The binder covers a broad surface of its target, a DUF4440 domain-containing protein from Nitrosomonadales: one side of the first helix, a face formed by several strands, and the neighboring loops. It is a 70-residue minibinder that meets this surface with two helices and their connecting loop. All structures here are computed, and every verdict on binding comes from a prediction about the interface, not a measurement.

Target: MRLISVIWAYFYQVWANSELIQLNNPLGGILLGYEPIANLYKGIFAGSASVWVALSDIVEFQTDNMVVFAGRETGEFTKGETTVSLAIRTSRIVQWFGADIGWKQTHHHGSIDDPKLLAEYQQAVRGN

Starting binder: QILRFPPTEEGFKEFLEEAAKELEKYIRRFEEASKSRDREGLRGFLEALRGFSEIMREVAEFKRRLRRSR

Computed backbone of the complex, before any changes:
């Protein structure tokens, strides 16, 4: 399907092609390296669930070759008949890899500090 | 806009094609902008994330419309 291949192009454009990249999912766990992170995205795109989040309230912490976008990601998770509103505190680290490659994301951390929301999200993912 | 497409399997197929075209536009813009070291490159990064979010939100909404129509 064309949309799936374009979503993969988006993934490849956002994330650095490096073994030193990391994703910390609000549902738990730490994924280190290109393959584990790509496998997570593959599972999401191949599955019946859908998720989207939008950035807001972003503060930028910048040095010459690195910026951290820190703020909120809000959106939805949907699986079957269940939709959960997501409210995530987020940090995305983006680094400069030279003019040929450009800016690429090397780290994405999300956390949900509302325990009721976290439990609701965990339950929705399991399909309960 | 998902309202332009009927909540049928055919309408969903057409919507997905349009969504892919829109996402490709954001990817091209992101690729070009991200190769500028300055603030324009960083703004491009954020715009690509926002564009992706909007497209995926519309996909989710269309799936809900399709489910309700059946």
């Amino acid at each position: 399907m064309r949309l799936i291949s374009v979503i993969w192009a988006y993934f490849y454009q956002v994330w650095a092609n490096s073994e030193l990249i990391q994703l910390n999912n609000p549902l738990g766990g730490i994924l280190l390296g290109y393959e584990p992170i790509a496998n997570l995205y593959k599972g999401i795109f191949a599955g019946s669930a859908s998720v989207w989040v939008a950035l807001s309230d972003i503060v930028e912490f910048q040095t010459d070759n690195m910026v951290v976008f820190a703020g909120r990601e809000t959106g939805e998770f949907t699986k079957g008949e269940t939709t959960v509103s997501l409210a995530i505190r987020t940090s995305r680290i983006v680094q400069w890899f030279g003019a040929d490659i450009g800016w690429k994301q090397t780290h994405h951390h999300g956390s949900i500090d509302d325990p009721k929301l976290l439990a609701e999200y965990q339950q929705a993912v399991r399909g309960n | 806009q998902i309202l332009r497409f009927p909540p049928t399997e055919e309408g969903f197929k057409e919507f997905l094609e349009e969504a892919a075209k829109e996402l490709e536009k954001y990817i091209r813009r992101f690729e070009e902008a991200s190769k500028s070291r300055d603030r324009e490159g960083l703004r491009g990064f954020l715009e690509a994330l926002r564009g992706f979010s909007e497209i995926m939100r519309e996909v989710a909404e269309f799936k809900r419309r399709l489910r309700r129509s059946r």

Every swap is in the binder. Each candidate is built from the running best, initially the starting binder, and compared with it.

## Candidate 1

Do F30I, F52Y and M56P weaken the interaction between binder and target?

Prediction: Yes, they weaken it. In helix 1, I30 keeps the contacts with target Q13 and V14 and adds Y10. In helix 2, however, Y52 and P56 both lose target I7, as does binder L23. Uncovering this hydrophobic residue may be costly, and proline tends to disrupt helices. The starting binder stays.

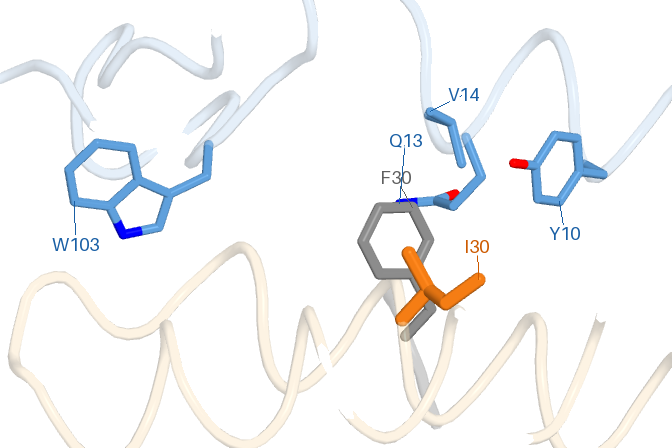
F30I near target Y10, Q13, V14 and W103, with the old side chain gray, the new one orange and target residues blue. These views use one predicted model apiece and draw its polar contacts as dashes; a bond that most other predictions lack is treated as absent in the text.

## Candidate 2

Is the A19P, E31I, R37G variant better, worse or a tie?

Prediction: Worse. The binder's loop residue R37 hydrogen-bonds to target N65 and the D64 backbone and rests against W96; glycine only grazes W96 and W103. I31 still meets target Q13, while P19 puts a proline in helix 1 with no stable target contact. Either the stripped loop or a strained helix could be responsible.

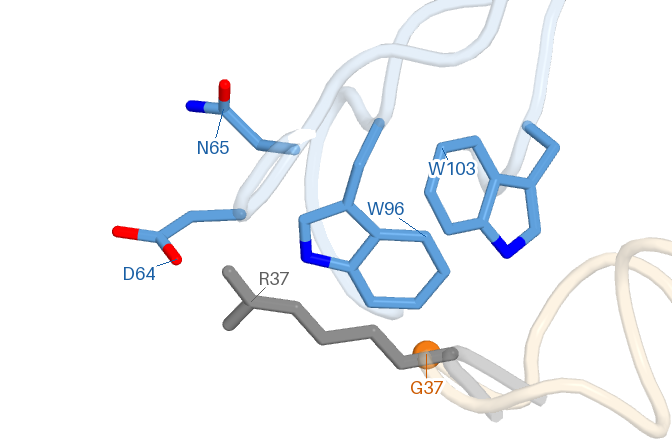
R37G with target D64, N65, W96 and W103.

## Candidate 3

What is the expected binding outcome of K13E and K21R relative to the running best?

Prediction: Likely improved. In helix 1, position 13 has no lasting target contact before or after. K21 only brushes target R2, and R21 brings a positive charge close to that arginine, which would normally be unfavorable. The contacts do not explain the gain. Both swaps are carried forward.

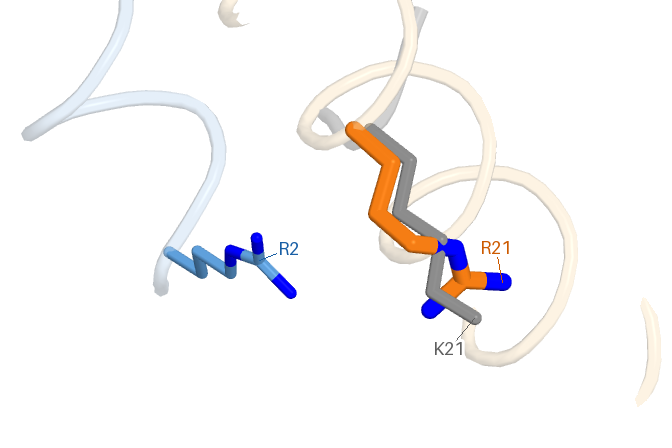
K21R beside target R2.

## Candidate 4

Would replacing the running best with the E17Y, E31D, M56L variant improve our hit?

Prediction: No, a setback. Y17 gives up the salt bridge to target R2, and the shorter D31 scarcely reaches target Q13. L56 leaves target I7 for F45 and W52, while binder A20 loses target R2 and L3. A looser hold on the target's first helix is a plausible cause.

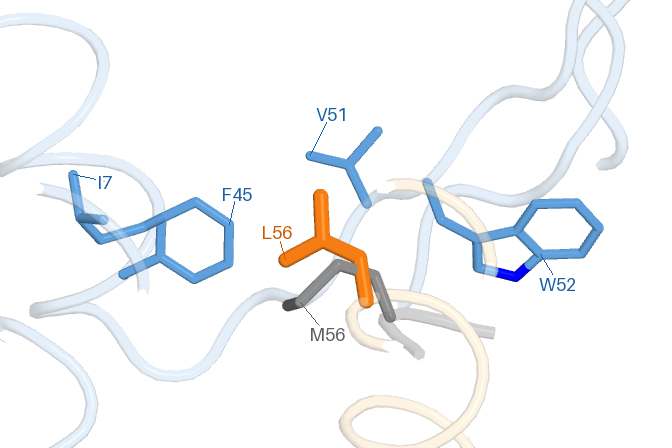
M56L among target I7, F45, V51 and W52.

## Candidate 5

Do A20Q, E31T and K35F weaken the interaction?

Prediction: Yes, they weaken it greatly. All three sit in helix 1. The small A20 fits against target R2 and L3, whereas the larger Q20 meets V6 instead. T31 nearly loses target Q13, and F35 lies against target A99 and D100 without lysine's hydrogen bond to the D100 backbone. The binder's L23 also loses target I7, and its E24 loses the salt bridge to target R2, so the damage may be spread along the helix.

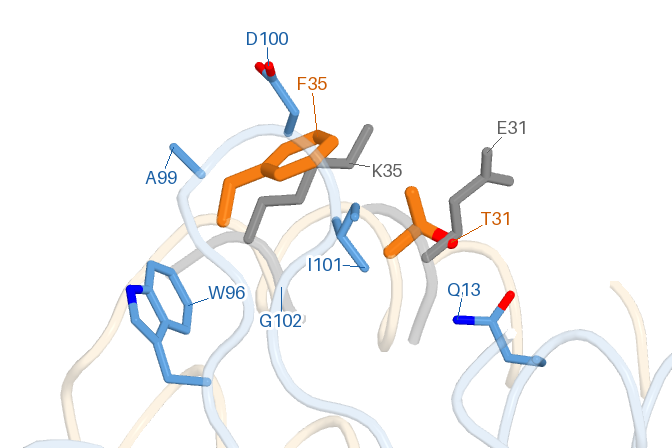
K35F and E31T with target Q13, W96 and the loop from A99 to G102.

## Candidate 6

Tag the E31A, F45Y, S53A variant as better, worse or a tie.

Prediction: Better. In helix 2, Y45 keeps the ring's contacts with target F69, V94 and Q105 and adds a hydrogen bond to Q105. A53 stays against target A54 but drops serine's bond to the V53 backbone, and A31 only skims target Q13. The new bond could help, as could alanine's preference for helices, but no swap is isolated. All three are carried forward.

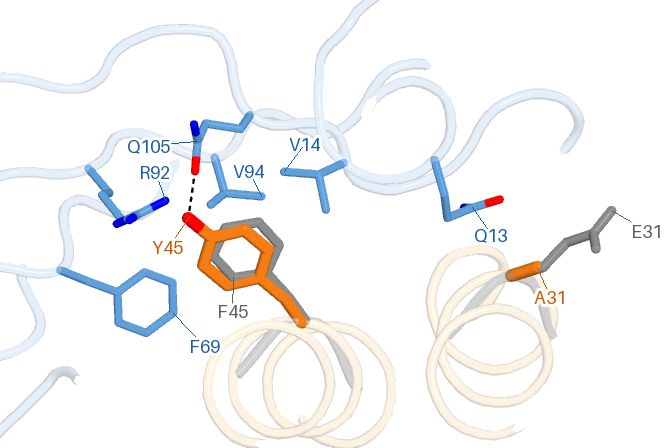
F45Y and E31A with target Q13, V14, F69, R92, V94 and Q105.

## Candidate 7

Report the expected binding outcome of E24K, R39Q and V59Q.

Prediction: Likely comparable to the running best. K24 loses the salt bridge to target R2 but keeps V6 and adds M1. Q39, in helix 2, trades a salt bridge with target E60 for a hydrogen bond to Q62. Position 59 remains at the fringe of target L3. Both salt bridges seem replaceable, though the new contacts may be compensating. The running best stays.

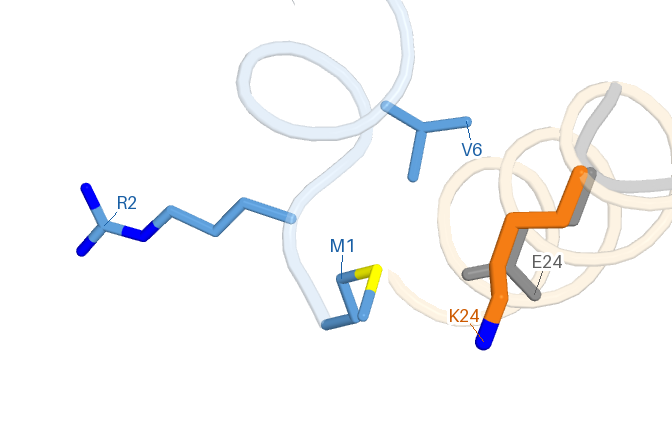
E24K beside target M1, R2 and V6.

## Candidate 8

Would moving to the E24L, I27V variant improve our hit?

Prediction: Yes, an improvement. In helix 1, L24 gives up the salt bridge to target R2 and lies against M1 and V6, nonpolar partners that suit leucine. The smaller V27 releases target V6 but keeps A9, Y10 and Q13. Since lysine at 24 reaches the same partners without a gain, leucine's hydrophobicity or the trimmed position 27 may be what helps. Both swaps are carried forward.

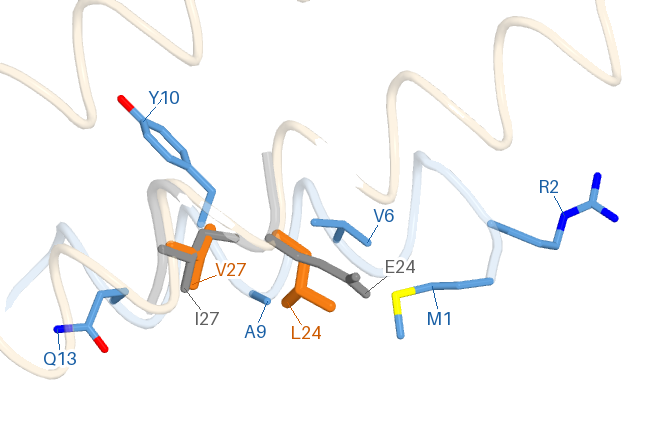
I27V and E24L along target M1, R2, V6, A9, Y10 and Q13.

## Candidate 9

Do R37S, Y45V and R67N weaken the interaction?

Prediction: Yes, they weaken it. Y45 spans target F69, V94 and Q105, whereas V45 makes only glancing contact with F69 and W103. S37 keeps target W96 but loses the hydrogen bonds to N65 and W103, and N67 loses the bond to the target's G80 backbone. Removing the ring probably leaves the strand face underfilled, though the lost bonds may matter too.

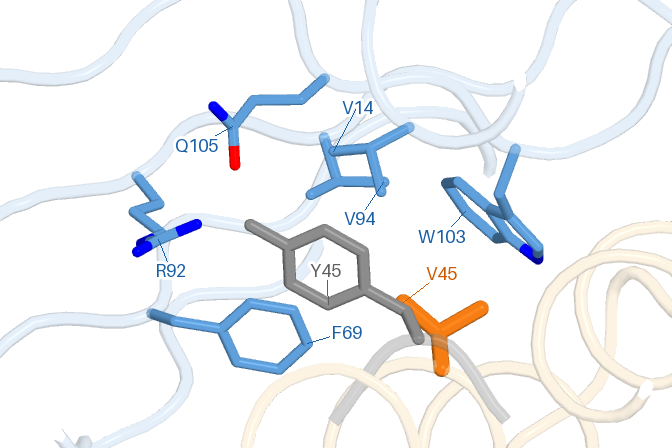
Y45V with target V14, F69, R92, V94, W103 and Q105.

## Candidate 10

Better, worse or a tie: where does the A19F, L49M variant fall?

Prediction: Worse, by a large margin. In helix 2, M49 touches target L55 and R92 just as leucine does. F19 loses alanine's faint contact with target L3. Elsewhere, the binder's L23, V27 and Y45 lose close contact with target I7, Q13 and Q105, respectively. The swapped residues' own contacts hardly explain such a drop; a bulky ring at 19 may shift how the helices sit.

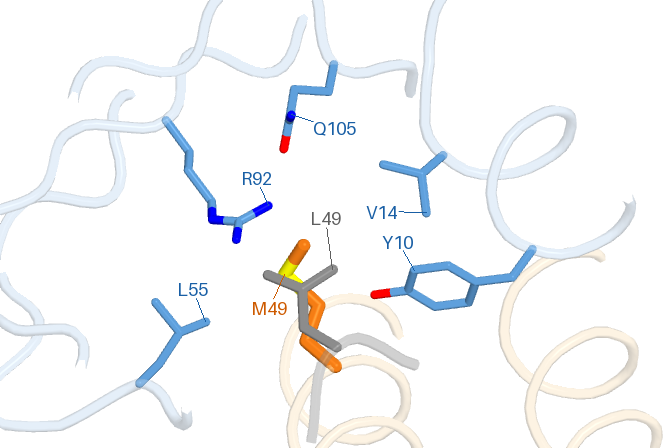
L49M among target Y10, V14, L55, R92 and Q105.

## Candidate 11

How are L23V, V27Y and K35M expected to affect binding?

Prediction: Likely severely impaired. The shorter V23 keeps target V6 but loses I7. M35 stays against target D100 and I101 but cannot make lysine's hydrogen bond. Y27 meets the same partners as valine, yet the binder's A20, L24 and F30 lose target L3, V6 and V14, respectively. This suggests that the large ring may wedge helix 1 away from the target.

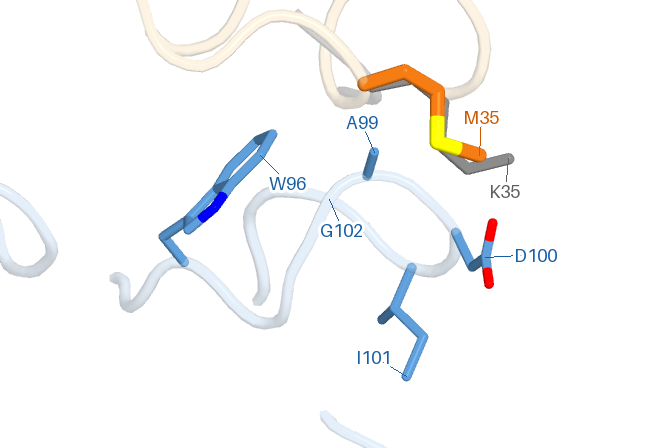
K35M beside target W96 and the loop from A99 to G102.

## Candidate 12

Would adopting Y45F and K63R improve our hit?

Prediction: No, it is a lateral change. F45 loses the hydrogen bond to target Q105 but still covers F69, V94 and Q105. In helix 2, R63 preserves lysine's bond to target S50. The ring at 45 therefore seems to matter more than its hydroxyl, which casts doubt on that bond as the source of candidate 6's gain. The running best stays.

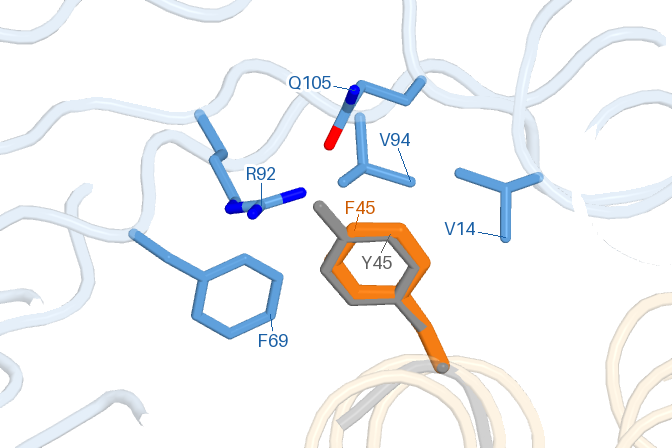
Y45F with target V14, F69, R92, V94 and Q105.

## Candidate 13

Do L23V, S34G and R37E weaken the interaction?

Prediction: Yes, they weaken it. V23 again falls short of target I7. G34 and E37 retain their backbone hydrogen bonds with target W103, but E37 loses the bond to N65, and binder K35 lets go of target D100. Glycine may loosen the end of helix 1, and glutamate may sit poorly near the target's acidic D64 and D100.

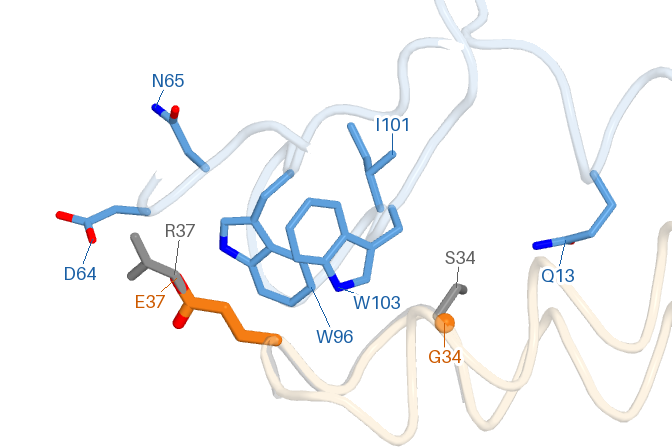
R37E and S34G with target Q13, D64, N65, W96, I101 and W103.

## Candidate 14

Tag the L16E, R39Y variant as better, worse or a tie.

Prediction: Tie. In helix 1, E16 makes fuller contact with target L3 than leucine does. Y39 replaces the salt bridge to target E60 with a hydrogen bond and side-chain packing, while binder K63 loses its bond to target S50. Position 39 again appears to manage without a positive charge. Neither swap is kept.

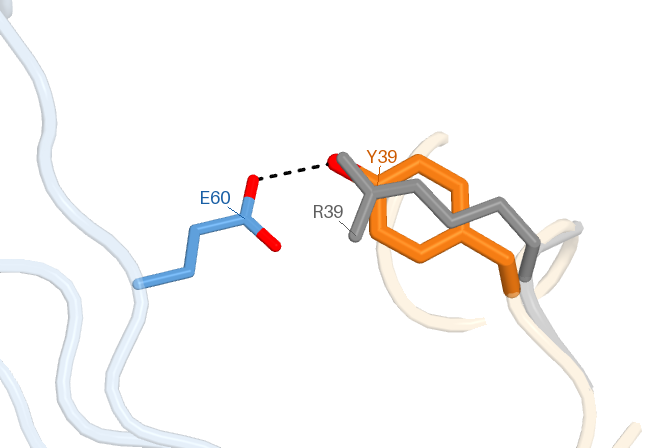
R39Y beside target E60.

## Candidate 15

Report the expected binding outcome of L16V and L23M.

Prediction: Likely impaired relative to the running best. V16 gains contact with target L3, but M23 holds only V6 and loses I7. The binder's L24 and K63 also lose target V6 and S50, respectively. Both valine and methionine at 23 miss I7, so leucine's shape may matter beyond simple hydrophobicity, although neither replacement is tested alone.

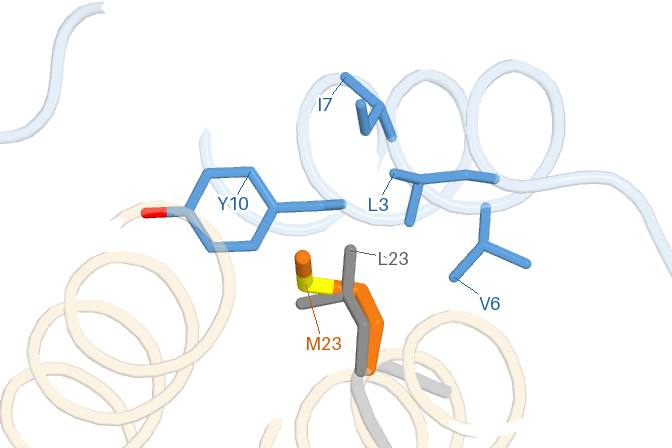
L23M with target L3, V6, I7 and Y10.

## Candidate 16

Would switching to the L24M, R37Q, L49A variant improve our hit?

Prediction: No, it is a lateral move. M24 keeps target M1 and V6. Q37 loses the bonds to target N65 and W103 but forms others with W96 and the D64 backbone. A49 largely withdraws from target L55 and R92, while binder Y45 gains a hydrogen bond to R92. The new bonds may offset the losses, which include those from the binder's K63 and R67. The running best stays.

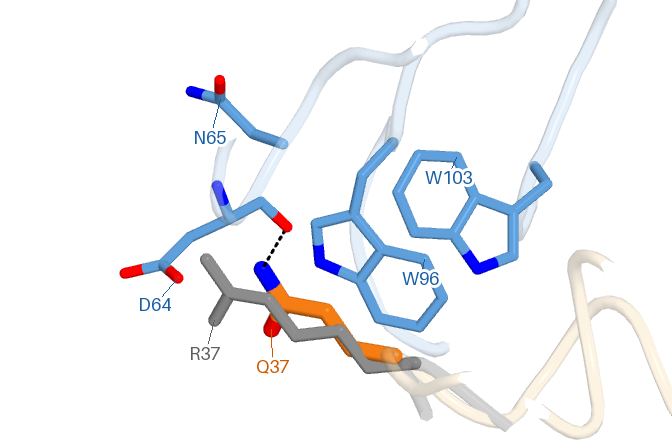
R37Q with target D64, N65, W96 and W103.

## The resulting design

The overall best is candidate 8, which carries K13E, K21R, E24L, I27V, E31A, F45Y and S53A. It is predicted to bind far better than the starting binder, and its modelled interface is confident.

Final binder: QILRFPPTEEGFEEFLEEAARELLKYVRRFAEASKSRDREGLRGYLEALRGFAEIMREVAEFKRRLRRSR

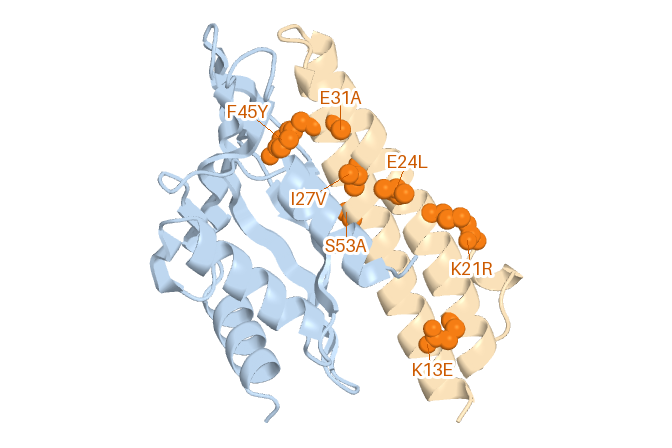
The whole final complex, with the target pale blue, the binder pale orange and side chains that differ from the start as orange spheres.

## What this target wants

Along the target's first helix, the predictions favor closely fitting nonpolar binder side chains: alanine at 20, leucine at 23, leucine or methionine at 24, valine at 27 and phenylalanine at 30. The binder's L23, F52 and M56 cover target I7, and every candidate that loses the contact between L23 and I7 is predicted to bind worse.

On the strands, they favor tyrosine or phenylalanine at binder position 45, over target F69, V94 and Q105, with the binder's L42 and L46 alongside. Around the binder's loop, they favor hydrogen-bond donors: lysine at 35 for the target's D100 backbone, and arginine or glutamine at 37. Binder positions 39 and 63 appear more forgiving.

The predictions disfavor proline within the helices, bulky residues at binder positions 19, 20 and 27, a small side chain at 45, and glycine, serine or glutamate at 37. Because every candidate combines swaps, these preferences are inferences from groups of changes.